The target was a ribosome-associated protein from Geobacteraceae, and the sequence used may be just one domain of it. The site was a patch where short strands meet their neighboring loops, and the binder was an antibody Fv, numbered sequentially along each chain. Every structure and change in binding here came from computational modelling, and none was measured.

The target: MKIDTDYIKLDSFLKMVDVASSGGEAKVLIATGAVRVNGAEEKRRGRKLYPGDRVDAAGETFLVEGPSHGEADVP

The starting antibody: VH: QVQLQQSAAELARPGASVKMSCKASGYTFTSYYIHWIKQRPGQGLEWIGYIVPGNDYTEYNQKFRDKTTLTADKSSSTAYMQLSSLTSEDSAVYYCARSYDGGDVGDYWGQGTLVTVSA VL: QAVVTQESALTTSPGETVTLTCRSSTGAVDEDDYANWVQEKPDHLFTGLIGGTSDRVPGVPARFSGSLIGDKAALTITGAQTEDEAIYFCALRYKGVWVFGGGTKLTVL

The two are predicted to dock like this:
């Protein structure tokens, strides 16, 4: 999932990837230990995610990608 | 205890390539970033980029994008940096450093690999 | 291009408090610049001291503290010791790219 900024907060990311429909839902999911970042349980909804971070939630894995990370468009 | 052990010094000719290693121990290799930093005498430190060994994701300082290739081998807990098309400007000590958070540049650093490019 | 500027050299004495500064050419340094401080001792021995402006790396002595002072990031050594003689680099994160300062040579006499 590509982000337009230097980082995104975990609760915002879960909304962006449609794992949570609201900030309240994201907060609950994170607080209950259902979310992992880079293989470790994360309970901080304000955890900053940077390009290259992995988020495991809802049985899926999502990659945080930077706006221009060097995968050139191959014409 | 955390350790980053870097490969031995390299002596190379202009136009060649070198590949150096950074072997991690004492922590979960796939949960941390590995940064690479260049130090030339009188030039200070320059950040080259990082790799996330858990998924091979890389970010480069644009200055070094065409010079460097970052890779990792999870099975050996080793990160690699290759320098291509060597010139005298590439003579430096190169460090690897780990960080847990993308807002940090490194808590533990390797001992450095000296690269000397000489005709 | 961002330029990060540090004092070239500072001299202090054992027991004194000394403050090293880190300035950005792009403006005032704040929490979103992620000031990091790294120590280099002889024979290229690098150790991280401070991340995220003020977060001390575990195991780093409590005499090292990071802060924002005015428009600059600062590393303060409260009660300097002779083993603190080293070169200290700051790094700022600008648009996903880390930029190091030129380093401050601290002499403790």
């Amino acid at each position: 999932m590509k982000i337009d900024t230097d980082y995104i907060k975990l609760d915002s990311f879960l909304k962006m990837v449609d794992v949570a429909s609201s900030g309240g839902e994201a907060k609950v999911l994170i607080a209950t230990g259902a979310v992992r970042v880079n293989g470790a349980e994360e309970k901080r909804r304000g955890r900053k995610l940077y390009p290259g971070d992995r988020v495991d939630a809802a049985g899926e894995t999502f990659l945080v990608e930077g706006p221009s990370h060097g995968e050139a468009d191959v014409p | 205890q955390v350790q980053l052990q870097q490969s031995a010094a390299e002596l190379a000719r202009p136009g060649a390539s070198v590949k150096m290693s950074c072997k991690a121990s004492g922590y979960t290799f796939t949960s941390y970033y590995i940064h690479w930093i260049k130090q030339r005498p009188g030039q200070g430190l320059e950040w080259i980029g990082y790799i996330v060994p858990g998924n091979d994701y890389t970010e480069y300082n644009q200055k070094f994008r065409d010079k460097t290739t970052l890779t990792a081998d999870k099975s050996s807990s080793t990160a690699y940096m290759q320098l291509s098309s060597l010139t005298s400007e590439d003579s430096a000590v190169y460090y690897c450093a780990r960080s847990y958070d993308g807002g940090d540049v490194g808590d533990y650093w390797g001992q450095g690999t000296l690269v000397t490019v000489s005709a | 291009q961002a330029v990060v500027t540090q004092e070239s050299a500072l001299t202090t004495s054992p027991g004194e408090t000394v403050t090293l500064t880190c300035r950005s050419s792009t403006g005032a340094v704040d929490e979103d610049d992620y000031a990091n401080w790294v120590q280099e001792k002889p024979d290229h021995l690098f150790t991280g001291l401070i991340g995220g402006t003020s977060d001390r790396v575990p195991g780093v002595p409590a005499r090292f503290s990071g802060s924002l002072i005015g428009d600059k990031a600062a590393l303060t050594i409260t009660g300097a010791q002779t083993e603190d003689e080293a070169i200290y680099f700051c790094a700022l994160r600008y648009k996903g790219v880390w930029v190091f300062g030129g380093g401050t040579k601290l002499t403790v006499l």

In the starting model, the heavy chain lay over the target's stretch from Pro51 to Arg54 and reached Asn38 and the region from Leu63 onward. The light chain met the target's Tyr50 and Asp6. This design was our first baseline, and a mutant replaced the baseline only by improving on it.

We began with heavy-chain tyrosine 57 to phenylalanine, and predicted engagement of the target waned. In the second heavy-chain binding loop, Tyr57 had rested against the target's Pro51, Gly52, Leu63, Glu65 and His69, and hydrogen-bonded to the Gly66 backbone. Phenylalanine kept only Pro51 and Gly52, and the pose shifted. The two side chains differ by just a hydroxyl, which probably anchored the ring.

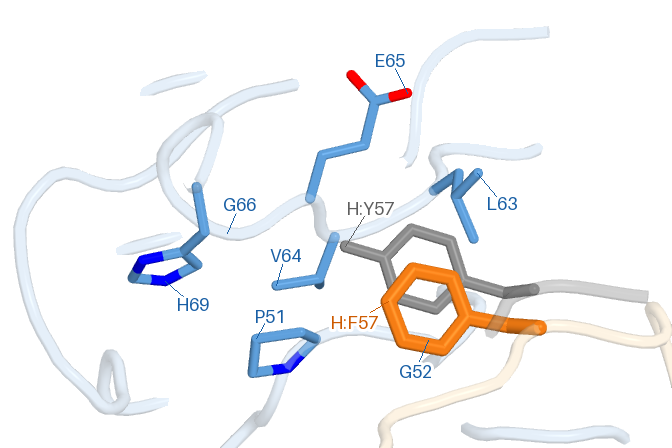
Heavy-chain tyrosine 57 to phenylalanine near Pro51, Gly52 and Gly66, with the old side chain gray, the new one orange and target residues blue. Each close-up shows one of several predicted models, with close polar atoms joined by dashes; only those that persist from model to model count as bonds in the text.

Next came heavy-chain glycine 103 to asparagine with light-chain tyrosine 34 to tryptophan. What the pair did, basically, was sharply reduce predicted binding. Gly103, in the third heavy-chain loop, had grazed the target's Tyr50, while Tyr34, in the first light-chain loop, had leaned on that residue and hydrogen-bonded to it. The mutant could not be placed reliably. Crowding around Tyr50 was plausible, but either substitution could have been responsible.

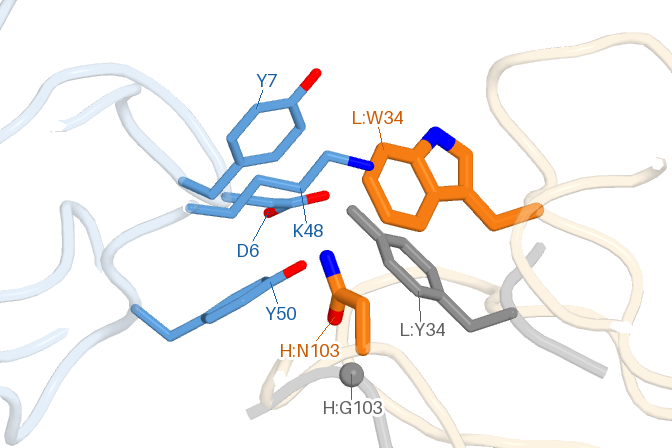
Light-chain tyrosine 34 to tryptophan and heavy-chain glycine 103 to asparagine, near the target's Lys48 and Tyr50.

Carrying heavy-chain threonine 58 to serine, the binder was predicted to bind better than the baseline. Thr58 had only brushed the target's His69, and serine made no lasting contact. The gains were elsewhere: heavy-chain Asn55 added hydrogen bonds to the target's Asn38 and Arg54, and light-chain Tyr34 to Lys48. Removing a branching methyl group may have let the second heavy-chain loop settle differently. This became the baseline.

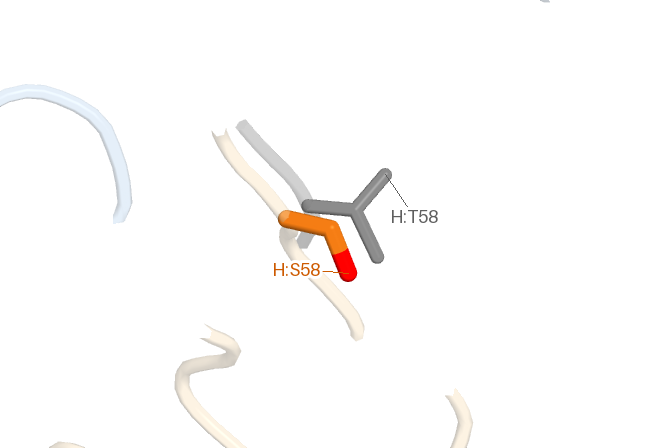
Heavy-chain threonine 58 to serine, with no target residue near enough to be drawn.

With heavy-chain serine 31 to threonine and glycine 103 to leucine, the modelled binder held the target much less firmly. Ser31, in the first heavy-chain loop, had hydrogen-bonded to the backbone of the target's Asn38, and no dependable pose remained. Threonine keeps a hydroxyl, whereas leucine adds considerable bulk to a glycine site. That cast suspicion on position 103 without isolating it.

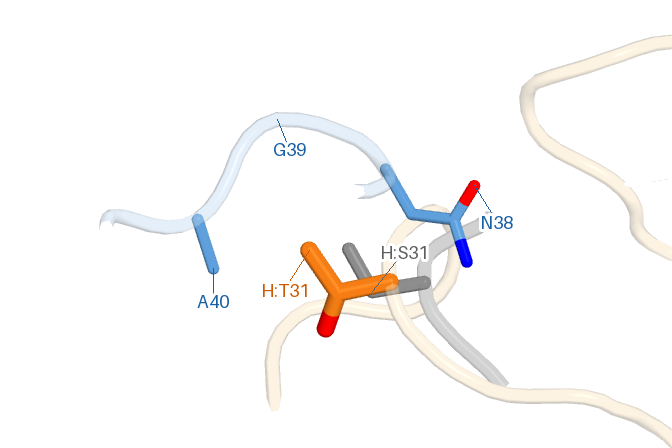
Heavy-chain serine 31 to threonine, beside the target's Asn38, Gly39 and Ala40.

With heavy-chain tyrosine 57 to glutamine, predicted affinity fell steeply. The tyrosine's broad contact from the target's Pro51 to His69 gave way to a complex too uncertain to read. Glutamine can form hydrogen bonds, but it has no flat ring to lay against proline and glycine, so polarity alone seemed insufficient.

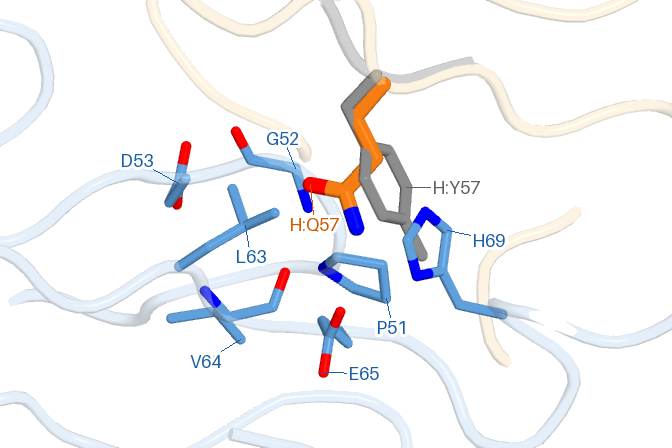
Heavy-chain tyrosine 57 to glutamine, overlaid on the earlier pose near the target's Pro51, Gly52 and Leu63.

The computed call for heavy-chain tyrosine 50 to valine with tyrosine 57 to tryptophan was a large loss. Heavy-chain Tyr50 had hydrogen-bonded to the backbone of the target's Pro51, which a valine side chain cannot do. Tryptophan kept position 57 aromatic but changed its shape and its hydrogen-bonding geometry. No trustworthy pose emerged, and the two effects could not be separated.

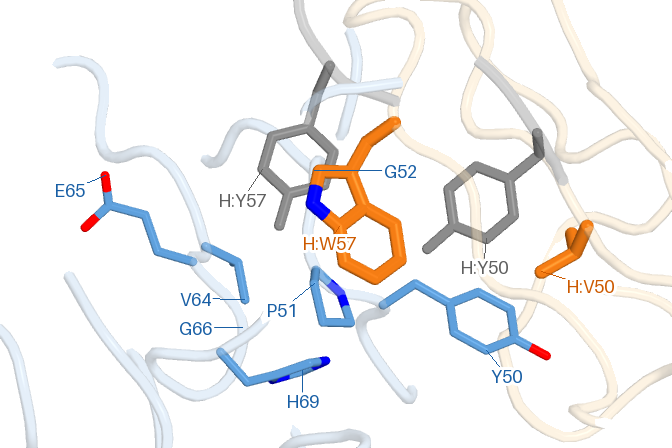
Heavy-chain tyrosine 57 to tryptophan and tyrosine 50 to valine, near the target's Pro51, Gly52 and Gly66.

Predicted engagement by the heavy-chain glycine 54 to glutamate mutant waned dramatically. Gly54 had made no stable target contact, yet the mutant could not be docked with any certainty, so lost contacts offered no explanation. Glycine permits backbone angles that other residues resist, and the loop may have needed that freedom just before Asn55.

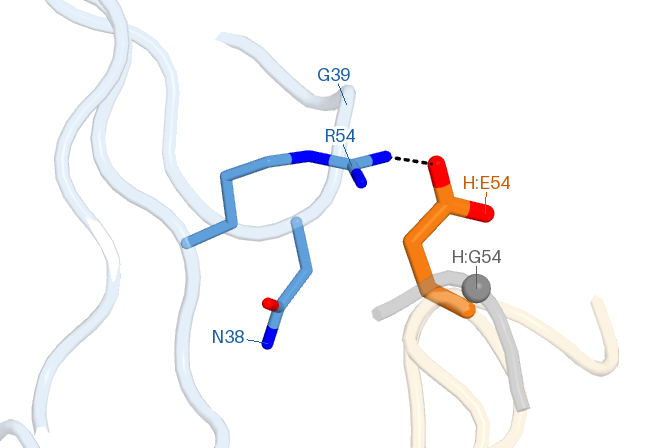
Heavy-chain glycine 54 to glutamate, near the target's Asn38, Gly39 and Arg54.

We then had heavy-chain tyrosine 57 to asparagine with light-chain tyrosine 34 to methionine, and what they did was greatly reduce expected binding. One ring had covered the target's Pro51 and Gly52, and the other had lain against Lys48 and Tyr50, hydrogen-bonding to them. Neither replacement offered an aromatic face, and the pose became unreliable. This fitted the earlier results at position 57 but said little about position 34 alone.

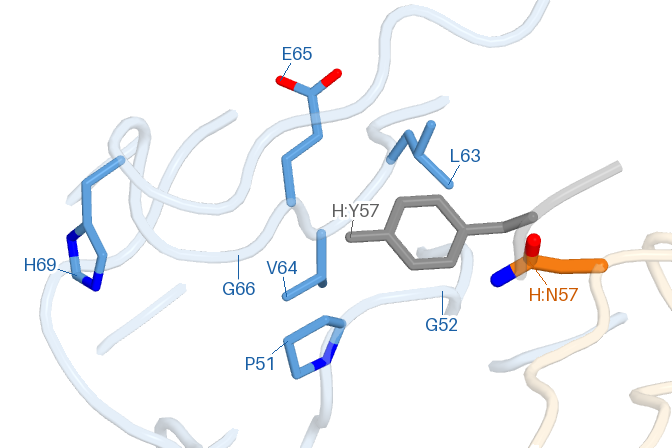
Heavy-chain tyrosine 57 to asparagine, near the target's Pro51, Gly52, Leu63 and Glu65.

Carrying heavy-chain asparagine 55 to tyrosine, the binder was predicted to bind far worse than the baseline. Asn55 had hydrogen-bonded to the target's Asn38, Arg54 and Gly52 backbone, while tyrosine merely leaned on Arg54. Heavy-chain Tyr33 picked up contacts from Pro51 to Asp53, but heavy-chain Glu59 left Pro51 and light-chain Tyr34 lost its bond to Lys48. A compact amide, able both to donate and to accept hydrogen bonds, apparently suited this polar spot better.

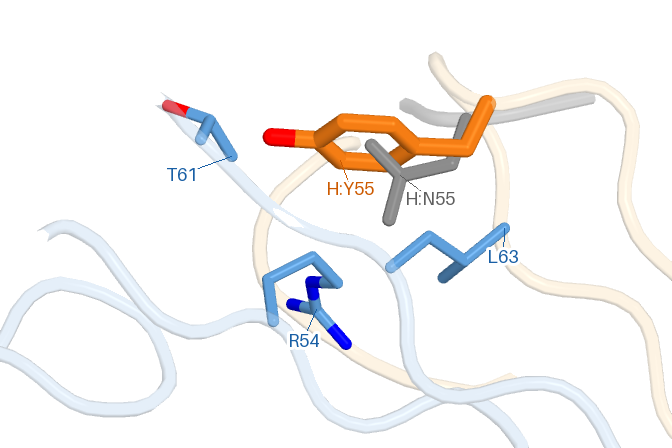
Heavy-chain asparagine 55 to tyrosine, with the old binder overlaid on the new pose near the target's Arg54, Thr61 and Leu63.

With heavy-chain tyrosine 33 to serine and light-chain arginine 93 to proline, the modelled grip on the target was far weaker. Tyr33 had hydrogen-bonded to the target's Asp53, and Arg93, in the third light-chain loop, had lain against Tyr50. The mutant found no convincing placement. Serine was probably too short to reach, and proline could have bent its loop, so either might have accounted for the result.

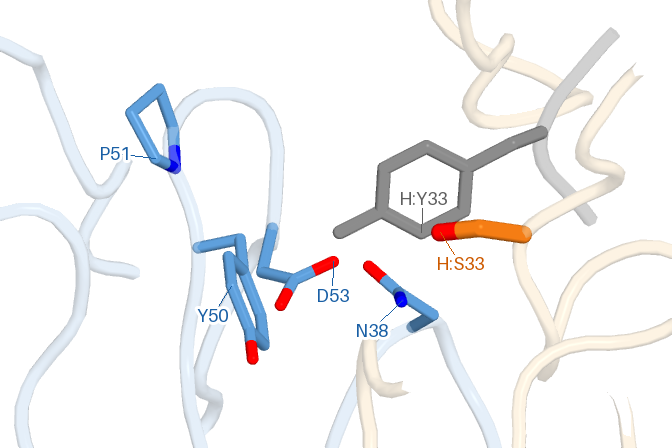
Heavy-chain tyrosine 33 to serine, near the target's Pro51 and Asp53.

With heavy-chain tyrosine 50 to aspartate and tyrosine 57 to glutamine, computed affinity fell. The binder took a different pose, in which Asp50 formed a salt bridge with the target's Lys48 and Gln57 touched the target's Tyr50. The loss was milder than with glutamine alone, but these new contacts evidently did not make up for the original hold around Pro51.

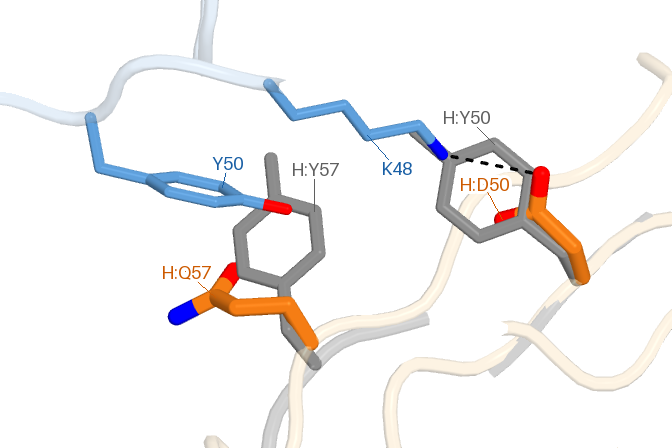
Heavy-chain tyrosine 57 to glutamine and tyrosine 50 to aspartate, with the old binder overlaid on the new pose near the target's Lys48 and Tyr50.

The predicted call for heavy-chain serine 58 to threonine with light-chain aspartate 30 to glutamate was a loss. The restored threonine again skimmed the target's His69, and light-chain position 30 stayed clear of the target. Light-chain Tyr34 gained contact with Tyr7, but heavy-chain Asn55 lost the bonds to Asn38 and Arg54 that had arrived with serine. That reversal supported an indirect role for position 58, though the glutamate could have contributed.

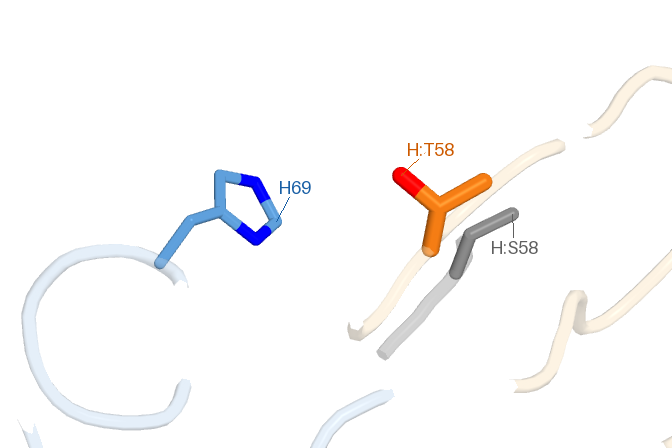
Heavy-chain serine 58 to threonine, beside the target's His69.

With heavy-chain glutamate 59 to tryptophan and light-chain tryptophan 98 to histidine, predicted engagement intensified. Glu59 had touched only the target's Pro51, whereas tryptophan also reached Gly66 and Val74. Light-chain position 98 made no steady contact in either form. Light-chain Asp32 gained a hydrogen bond to the target's Tyr7, although light-chain Tyr34 lost its bonds to Lys48 and Tyr50, and heavy-chain Tyr57 left His69. A broad ring plausibly suited this nonpolar patch better than a charge, but neither substitution was tested alone. Both entered the baseline.

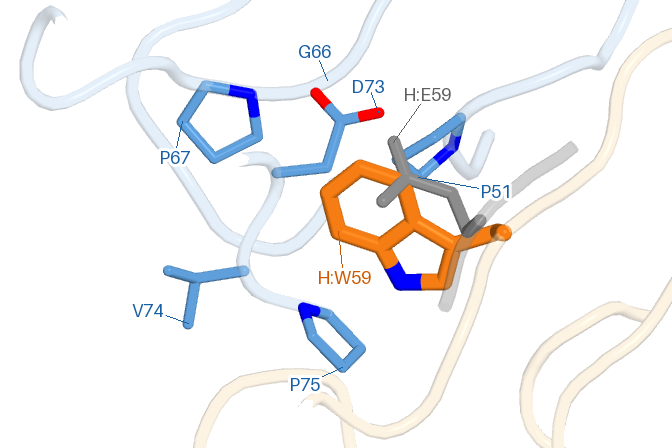
Heavy-chain glutamate 59 to tryptophan, near the target's Pro51, Gly66 and Val74.

What heavy-chain serine 31 to tyrosine with light-chain tyrosine 94 to leucine did was boost predicted binding. Position 31 traded its hydrogen bond to the target's Asn38 backbone for contact with Gly39 and Ala40, small residues that leave room for a ring to lie close. Light-chain position 94 remained out of regular contact, while light-chain Asp32 settled against the target's Tyr7. The credit belonged to the pair, and both were carried into the baseline.

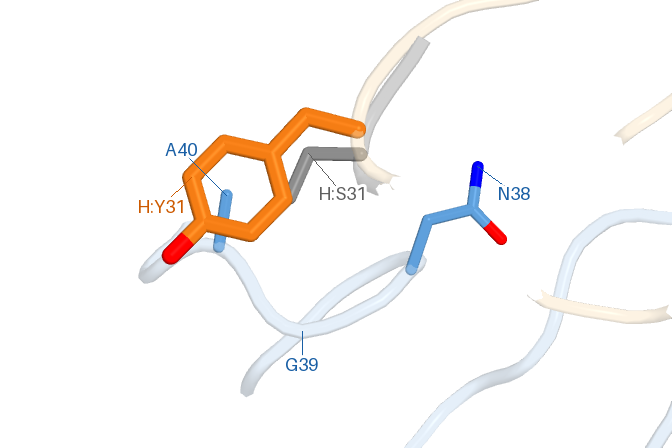
Heavy-chain serine 31 to tyrosine, beside the target's Asn38, Gly39 and Ala40.

Carrying heavy-chain tyrosine 32 to histidine and asparagine 55 to tyrosine, the binder was expected to bind much worse than the baseline. Position 32 had no sustained target contact before or after. Tyr55 lay against the target's Arg54 and Leu63 without the asparagine's hydrogen bonds. The pose shifted, heavy-chain Tyr31 left Gly39 and Ala40, and light-chain Asp32 lost its bond to Tyr7. Heavy-chain Asp101 also approached the target's Asp53, a probable repulsion.

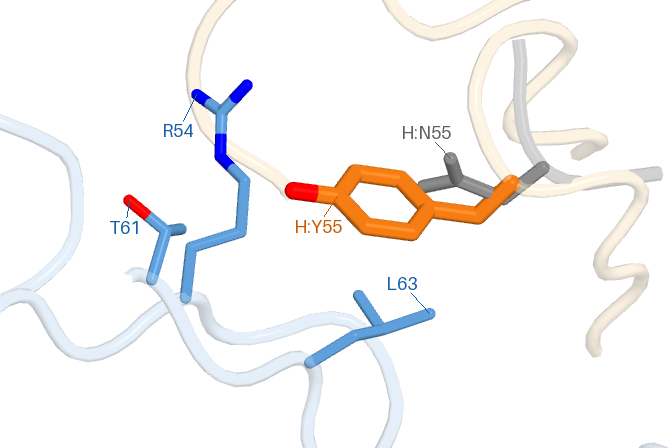
Heavy-chain asparagine 55 to tyrosine, with the old binder overlaid on the new pose near the target's Arg54 and Leu63.

With heavy-chain glycine 54 to glutamate and tyrosine 100 to threonine, the modelled binder held the target far less firmly. Yet Glu54 touched the target's Asn38 and formed a salt bridge with Arg54, and light-chain Ala2 and Val97 reached Pro75. Tyr100 had lightly brushed Ala40, Glu42, Arg44 and Arg47, and threonine grazed only Arg47. These contacts did not explain so large a loss, but Glu54 had also fared badly alone, again suggesting that the loop needed glycine.

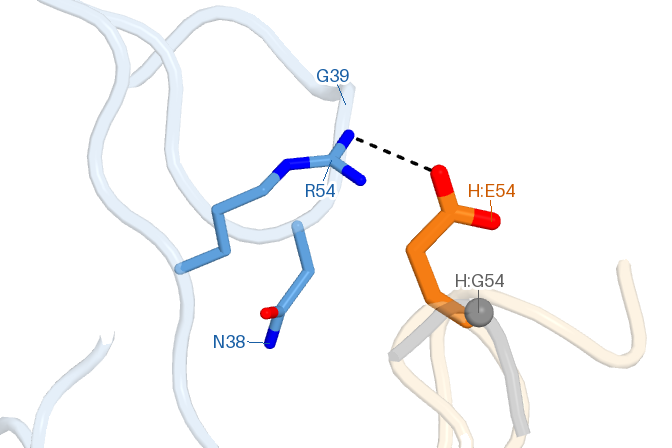
Heavy-chain glycine 54 to glutamate, beside the target's Asn38 and Arg54.

With heavy-chain asparagine 55 to tyrosine by itself on this baseline, predicted affinity fell sharply. The ring again rested on the target's Arg54 and Leu63, the hydrogen bonds to Asn38, Gly52 and Arg54 vanished, and the pose moved. So this substitution was enough for a large loss without any change at heavy-chain position 32.

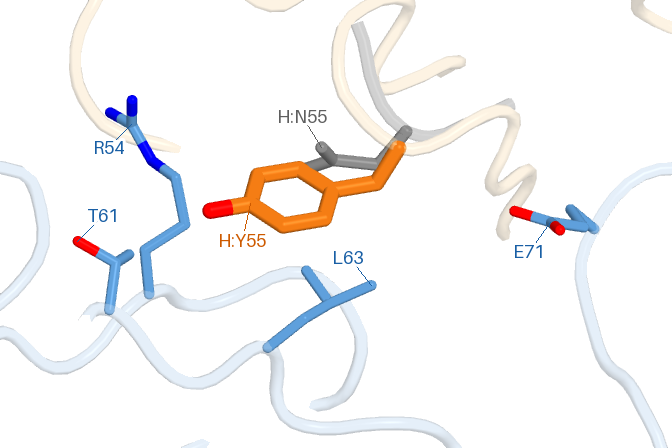
Heavy-chain asparagine 55 to tyrosine, with the old binder overlaid on the new pose near the target's Arg54, Leu63 and Glu71.

The computed call for light-chain alanine 35 to valine was essentially no change. Although it sat next to Tyr34 in the first light-chain loop, neither residue at position 35 engaged the target consistently. The extra bulk seemed to be tolerated without adding anything, and the baseline kept its alanine.

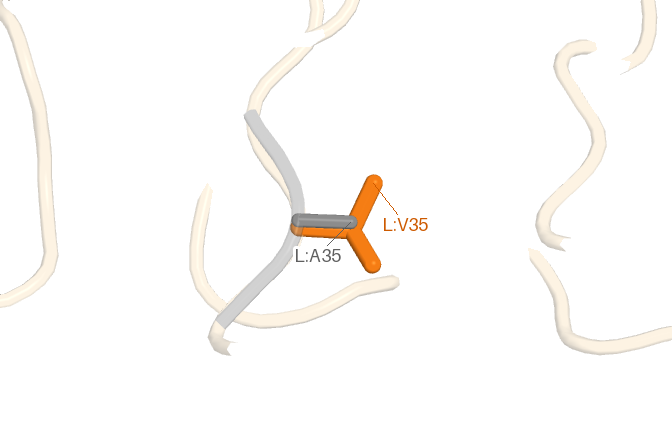
Light-chain alanine 35 to valine, with no target residue near enough to be drawn.

The best design overall therefore carried heavy-chain serine 31 to tyrosine, threonine 58 to serine and glutamate 59 to tryptophan, together with light-chain tyrosine 94 to leucine and tryptophan 98 to histidine. It was predicted to bind far better than the starting antibody, with a confidently modelled interface.

Its sequence: VH: QVQLQQSAAELARPGASVKMSCKASGYTFTYYYIHWIKQRPGQGLEWIGYIVPGNDYSWYNQKFRDKTTLTADKSSSTAYMQLSSLTSEDSAVYYCARSYDGGDVGDYWGQGTLVTVSA VL: QAVVTQESALTTSPGETVTLTCRSSTGAVDEDDYANWVQEKPDHLFTGLIGGTSDRVPGVPARFSGSLIGDKAALTITGAQTEDEAIYFCALRLKGVHVFGGGTKLTVL

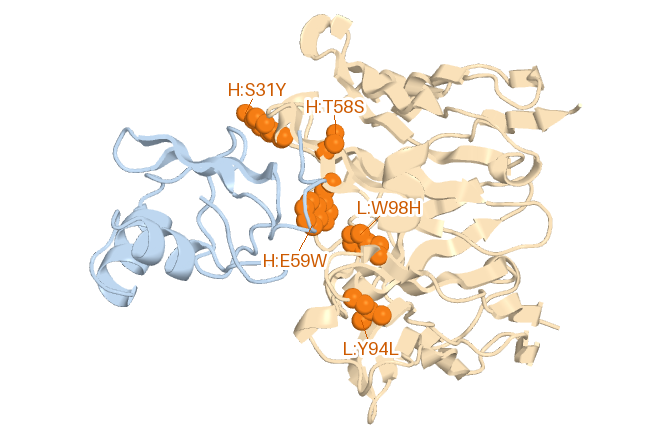
The whole final complex, with the target pale blue, the binder pale orange and the side chains that differ from the start as orange spheres.

So what did this target want? The predictions favored a second heavy-chain loop fitted closely around the target's Pro51 and Gly52. That meant Tyr57 with both its ring and its hydroxyl, a compact Asn55 bonding to Asn38, Gly52 and Arg54, glycine at position 54, and serine over threonine at 58. Heavy-chain Val52 rested on Gly52, and heavy-chain Tyr33 and Tyr50 reached Asp53 and the Pro51 backbone, although those tyrosines were only ever replaced in pairs of substitutions.

At the edges, the predictions favored designs with large heavy-chain rings, Trp59 against Pro51 and Gly66, and Tyr31 against Gly39 and Ala40, each of which arrived with a light-chain substitution. The light chain completed the interface with Asp32 bonding to the target's Tyr7, Tyr34 against Lys48, Arg93 against Tyr50, and hydrogen bonds to Asp6 from Arg93 and the backbone of Lys95 and Gly96.

The predictions went against every replacement tried for heavy-chain Tyr57, against tyrosine at 55 and glutamate at 54, and, less conclusively, against larger side chains at 103. New salt bridges did not rescue the mutants that formed them. What the models favored was added contact around the rim, with the central rings and hydrogen bonds left in place.